# Designing a minibinder against the toxin RelE

The target is RelE, the toxin of a bacterial addiction module.

Target sequence: MYRIKFYEDTKGRCPLAEFLGKCGIKVEAKFMKLLKILAYEGPNLKRPYADILSDGIRELRVSFGSGQYRGLYFFFHKDSIIVTHGFMKKTDAVPQGEIARALRCKMDFESRFVRGEIRI

The starting binder has 70 residues: MKKKKIKKLIKDLLKAARKKRKKRRAGKNGYGVKSEIFKLLFKLFFYGEDYLSEDEYINLAEAVQKIIKQ

Co-folded model of the target and the binder:
Amino acid sequence: MYRIKFYEDTKGRCPLAEFLGKCGIKVEAKFMKLLKILAYEGPNLKRPYADILSDGIRELRVSFGSGQYRGLYFFFHKDSIIVTHGFMKKTDAVPQGEIARALRCKMDFESRFVRGEIRI
Amino acid sequence: MKKKKIKKLIKDLLKAARKKRKKRRAGKNGYGVKSEIFKLLFKLFFYGEDYLSEDEYINLAEAVQKIIKQ
């Protein structure tokens, strides 16, 4: 079983928490349920619930009403999953800017972990 | 999850909700407290002995919002 961790920036903001607060409690609840499933399935969680993007970045997929919501994540160490942020998908493809953002979050997380500023 | 651990998580969640309420009343944004509340809600949902339903999560999150808005 994998451990779910949420990325926080240097000011202590959690981008996923900020995003889900804007989406509403019903969308948040669907994310929480899927995150629990992700913890058990790990790399085996497949379409339509998750998919592989690029550079070690993967996506969780949530639908609610007419909205399509995404949470981006990466694997860290042997048993951790780090969720970087969420966004509302407006096109068929995940925007390259969102993948780039997840990679910046990953680099920041890994740098702070090496410096002993983050515990796993 | 042990009952003692769940009781502590609920106590911490209520404390964080009251802290967020204080920041809201003071006109402050409270980003760190919002992150704390989010993680506590996740822990309660994830580590509960029974799988909490989606509706049970919603009810808990709504109760937290009511405290914050007082």

The site combines a hydrophobic patch (target Ile4, Phe6, Leu20, Met32 and Leu35) with charged neighbors such as Glu8, Glu18 and Lys36. The binder meets it mainly with its second and third helices. All structures and binding effects here are computed and would need testing at the bench. Each variant is made from, and compared with, the best design so far, called the template.

## The second helix and its flanks

In a word, the prediction for F46L is neutral. Binder Phe46 lies against target Met1, Lys36 and Ala39, and leucine gives up only Ala39. A smaller hydrophobic group seems adequate here, but the template stays.

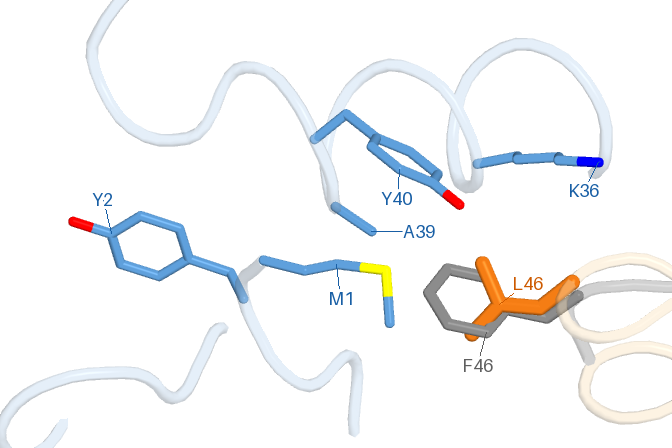
F46L near target Met1, Lys36 and Ala39, with the old side chain gray, the new one orange and target residues blue. In every panel, a dashed line is a polar contact in that particular model; the text counts only contacts that most of the models share.

My guess from the prediction is that Y51W with E54D weakens binding. In the binder's loop, Trp51 keeps tyrosine's contact with target Lys36 and adds Ile37. In the third helix, Asp54 loses glutamate's salt bridge to target Lys30, perhaps for lack of reach. Neither edit is kept.

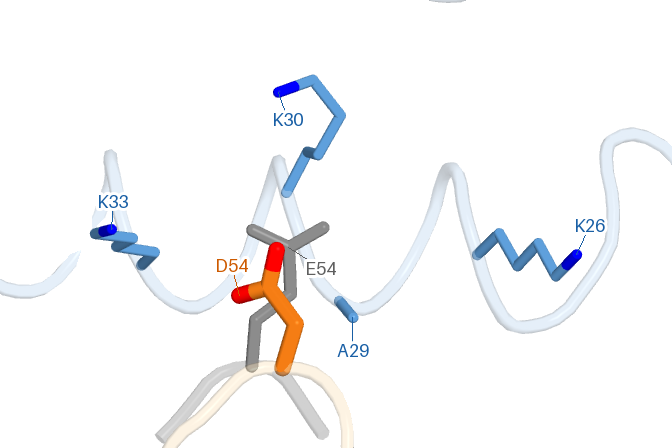
E54D near target Ala29, Lys30 and Lys33.

Should K34H and F38L be made together, recognition is expected to deteriorate. Binder His34 trades the salt bridge with target Glu18 for a hydrogen bond to the Ala17 backbone. Leu38 covers less than the ring did, releasing target Cys14 and Leu16. Either loss could matter, and the pair is dropped.

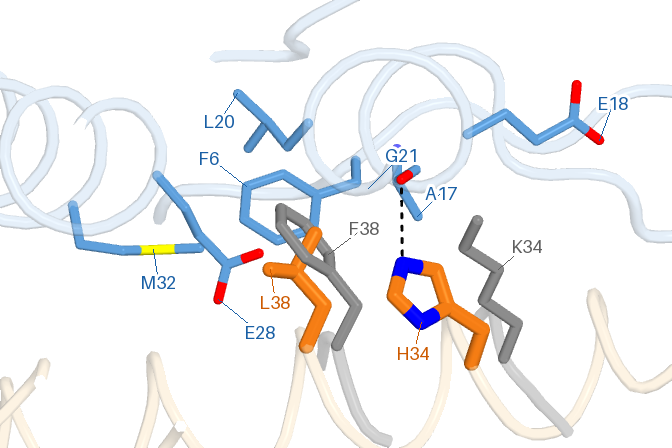
K34H and F38L among target Phe6, Ala17, Glu18 and Leu20.

Next is Y31S, which leaves predicted binding about the same. Binder Tyr31 rests on target Arg13 and Glu18, which serine only grazes. Binder Ser35 also shifts its hydrogen bond from target Glu8 to the Cys14 backbone. The ring appears dispensable, though the template keeps it.

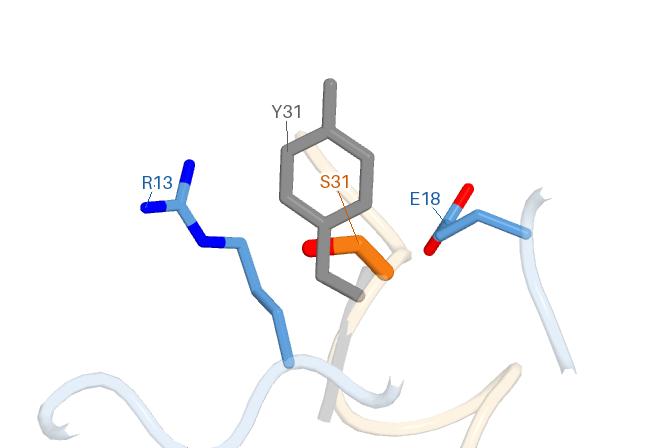
Y31S beside target Arg13 and Glu18.

F42N in the binder greatly weakens modelled binding. Phe42, in the second helix, sits among target Ile4, Phe6, Met32 and Leu35. Asparagine reaches only Phe6 and Met32, and its polar amide probably suits this oily patch poorly. Phe42 stays.

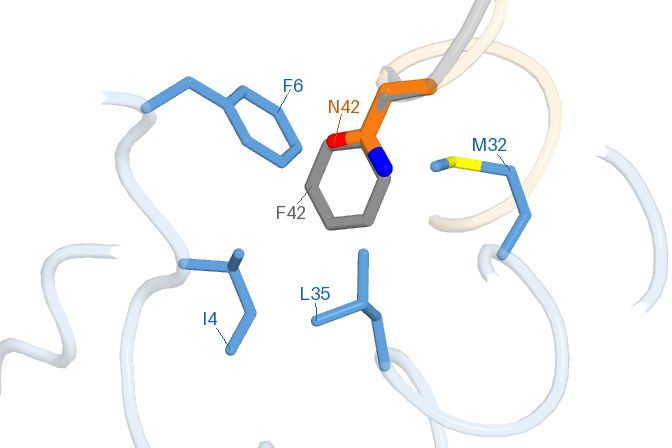
F42N facing target Ile4, Phe6, Met32 and Leu35.

Summed up in a word, the forecast for F42M with A61G is worse. Binder Met42 misses target Ile4 and Leu35, which binder Phe46 now touches instead. Gly61, in the third helix, loses most of alanine's contact with target Ile25 and may loosen the helix. Both edits are set aside.

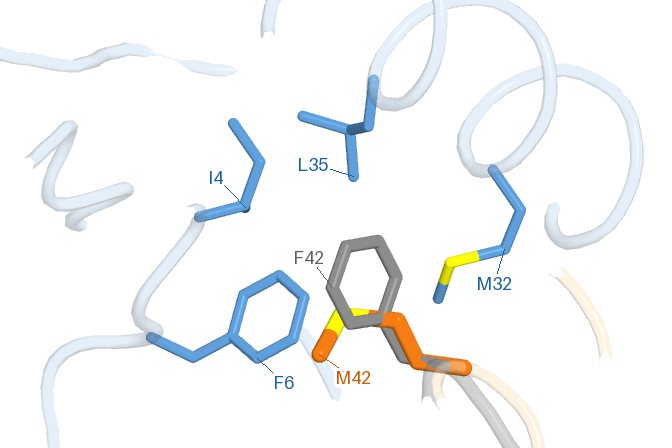
F42M against target Ile4, Phe6, Met32 and Leu35.

I expect F46Q with I58F to weaken binding considerably. Polar Gln46 in the binder only brushes target Met1, Lys36 and Ala39. Phe58 retains target Ile25 and Lys26 but loses Ala29, and the third helix's polar links to target Glu28 and Lys30 disappear. A new salt bridge from binder Glu49 to target Lys36 apparently cannot compensate, and the template stands.

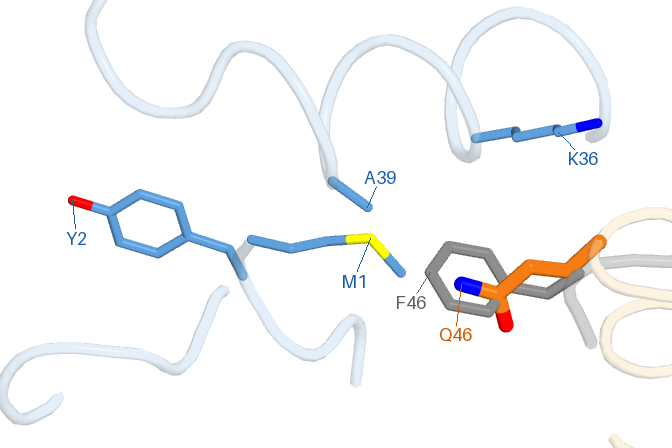
F46Q near target Met1, Lys36 and Ala39.

With Y31A and F42P, recognition is predicted to deteriorate sharply. The complex cannot be placed reliably, so there are no new contacts to read. Both binder rings are gone, but I suspect proline, which disrupts helices, since serine is tolerated at position 31. The variant is discarded.

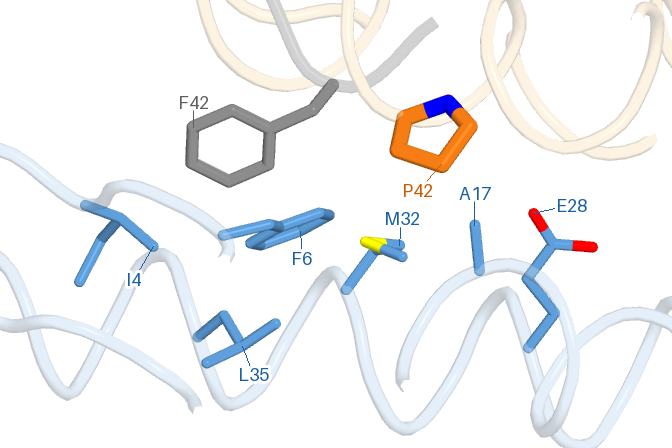
F42P with target Ile4, Phe6, Met32 and Leu35.

Here Y31K is examined, and computed binding is essentially unaffected. Binder Lys31 lies along target Arg13 and Glu18 as tyrosine did, despite sharing a positive charge with Arg13. Binder Ser35 again switches to the target's Cys14 backbone. Position 31 looks permissive, and the template is unchanged.

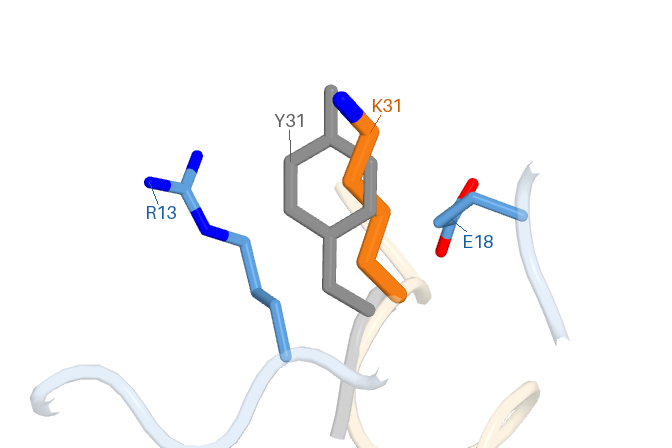
Y31K beside target Arg13 and Glu18.

## The hydrophobic patch and nearby contacts

F42E in the binder greatly weakens predicted binding. No dependable arrangement of the complex emerges. Putting a carboxylate where the ring met target Ile4, Phe6, Met32 and Leu35 would probably cost it its water without supplying a charged partner. The edit is dropped.

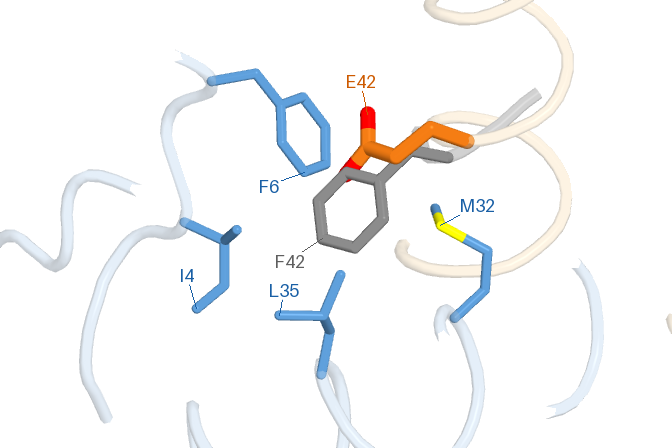
F42E with target Ile4, Phe6, Met32 and Leu35.

For F42M alone, the one-word prediction is worse. Binder Met42 holds target Ile4, Phe6 and Met32 but not Leu35. Binder Phe46 turns to target Ile4 and Leu35, leaving Met1 and Ala39. A flexible chain seems only a partial substitute for the ring, so Phe42 remains.

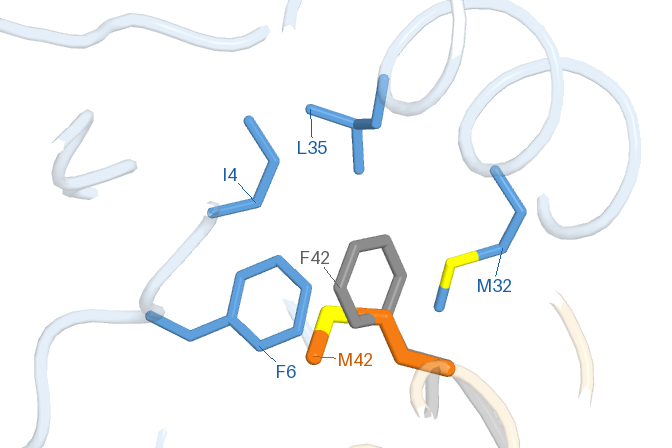
F42M among target Ile4, Phe6, Met32 and Leu35.

My reading of the prediction is that F42V with Y51W weakens binding severely. Binder Val42 reaches only target Phe6 and Met32, with Phe46 again covering Ile4 and Leu35. Trp51 has no lasting hold on the target, and binder Lys34 loses target Glu18. An underfilled patch may contribute, though the edits are not separated. Neither is kept.

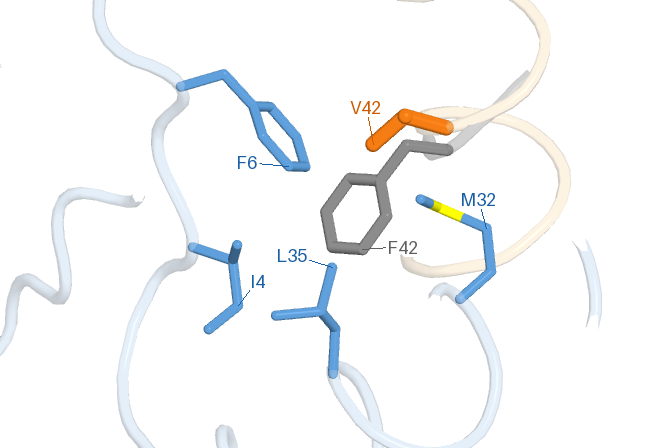
F42V facing target Ile4, Phe6, Met32 and Leu35.

If F38S and E54Q are made, recognition is expected to fall steeply. Binder Phe38 spans a broad surface including target Phe6, Leu16, Leu20 and Met32, whereas serine touches only Ala17. Neutral Gln54 forfeits the salt bridge to target Lys30, and binder Tyr57 lets go of target Glu28. Lost packing and lost charge pairing may both count. The template stays.

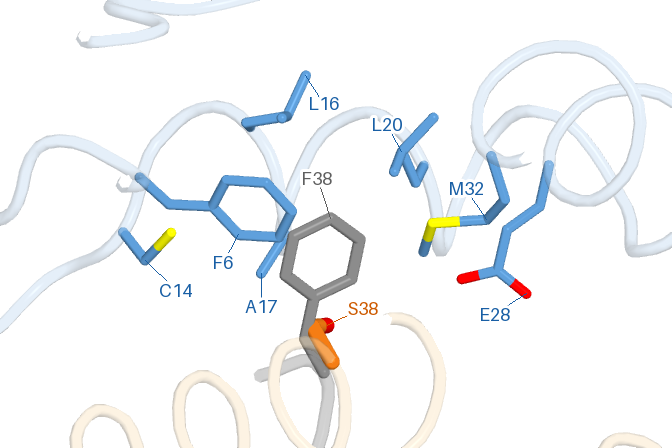
F38S near target Phe6, Leu16, Ala17, Leu20 and Met32.

The next variant is F42L, and modelled binding is greatly diminished. Binder Leu42 keeps target Phe6 and Met32 but misses Ile4 and Leu35. Hydrophobicity alone seems insufficient without reach, and the edit is dropped.

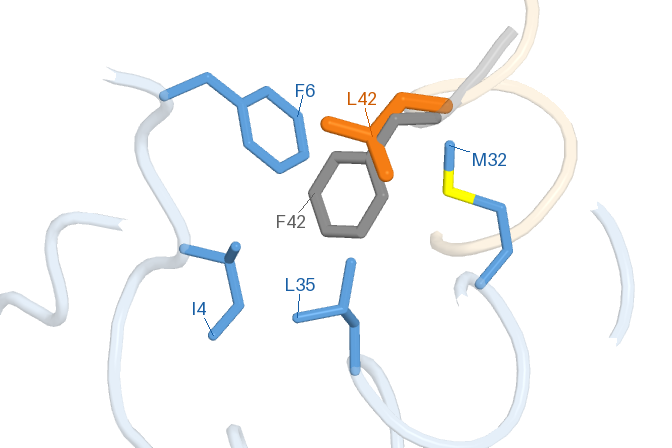
F42L facing target Ile4, Phe6, Met32 and Leu35.

F42W in the binder strengthens predicted binding. Tryptophan preserves the contacts with target Ile4, Phe6, Met32 and Leu35 and extends to Lys36. Its larger ring system probably fills the patch more completely. This variant becomes the template.

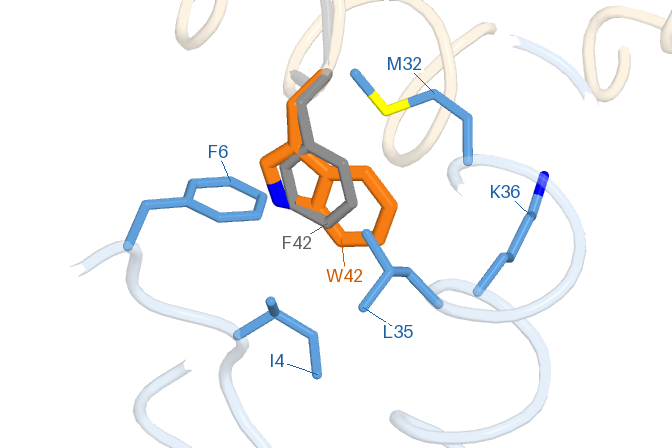
F42W among target Ile4, Phe6, Met32, Leu35 and Lys36.

## The target's Glu8 loop and Lys36 helix

In one word, the prediction for S35R with F45Y is better. Binder Arg35 replaces serine's hydrogen bond to target Glu8 with a salt bridge, lies against Cys14 and hydrogen-bonds to the Gly12 backbone. Tyr45 covers target Met32, Lys33 and Lys36 as phenylalanine did, while a backbone hydrogen bond to Lys36 passes from binder position 45 to Phe46.

Binder Glu49 also pairs with target Lys36, although the third helix's polar links to Glu28 and Lys30 lapse. Arginine's length and charge plausibly suit the loop, but neither edit is tested alone. Both enter the template.

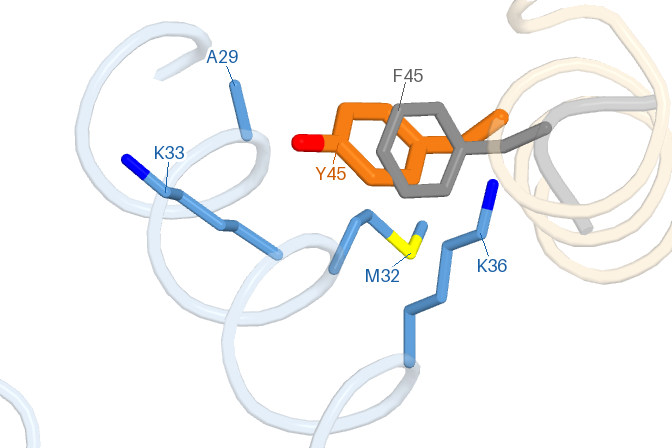
F45Y beside target Met32, Lys33 and Lys36.

I expect G32L to strengthen binding. Binder Gly32, in the second helix, has no persistent target contact, while leucine rests on target Gly12. Neighboring binder Tyr31 now also touches Gly12 and hydrogen-bonds to the target's Lys11 backbone, though binder Lys34 loses its salt bridge to target Glu18. Leucine may both cover the loop and steady its own helix. The edit is kept.

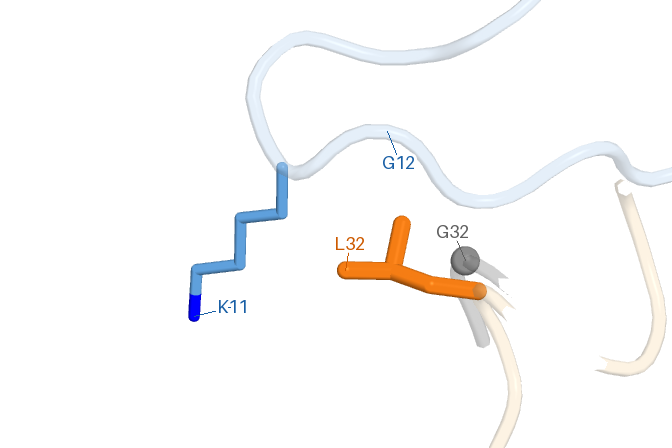
G32L next to target Lys11 and Gly12.

## The whole interface

The best design carries G32L, S35R, F42W and F45Y. It is predicted to bind far better than the start, with a confidently modelled interface.

Final sequence: MKKKKIKKLIKDLLKAARKKRKKRRAGKNGYLVKREIFKLLWKLYFYGEDYLSEDEYINLAEAVQKIIKQ

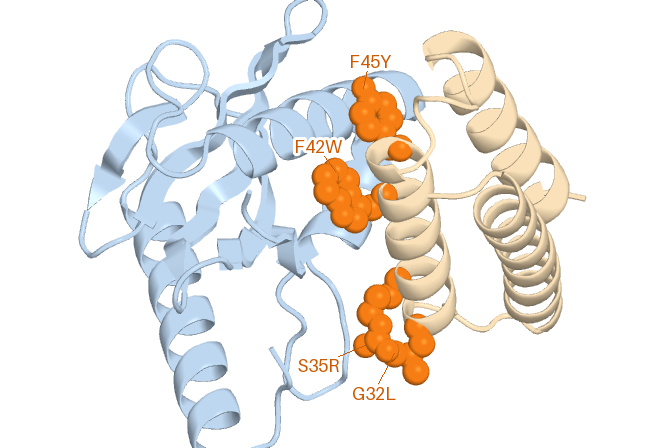
The final complex, with the target pale blue, the binder pale orange and side chains that differ from the start as orange spheres.

The predictions favor a large aromatic at binder position 42, ideally tryptophan, spanning target Ile4, Phe6, Met32 and Leu35. The smaller, polar and charged replacements tried there all fare worse. Phenylalanine at 38 appears to be a second anchor, although it is only changed alongside other edits. An aromatic at 45 and a hydrophobic residue at 46 extend the cover around target Lys36.

Toward the target's loop, the predictions favor leucine at binder position 32 and, with Tyr45 present, arginine at 35, which joins binder Lys39 in pairing with target Glu8. Position 31 tolerates serine or lysine in the starting design, and the salt bridges to target Glu18 and Lys30 can be lost in variants that improve overall. The main things to avoid are shrinking the central rings, placing polar groups in the hydrophobic patch and putting proline in the contact helix.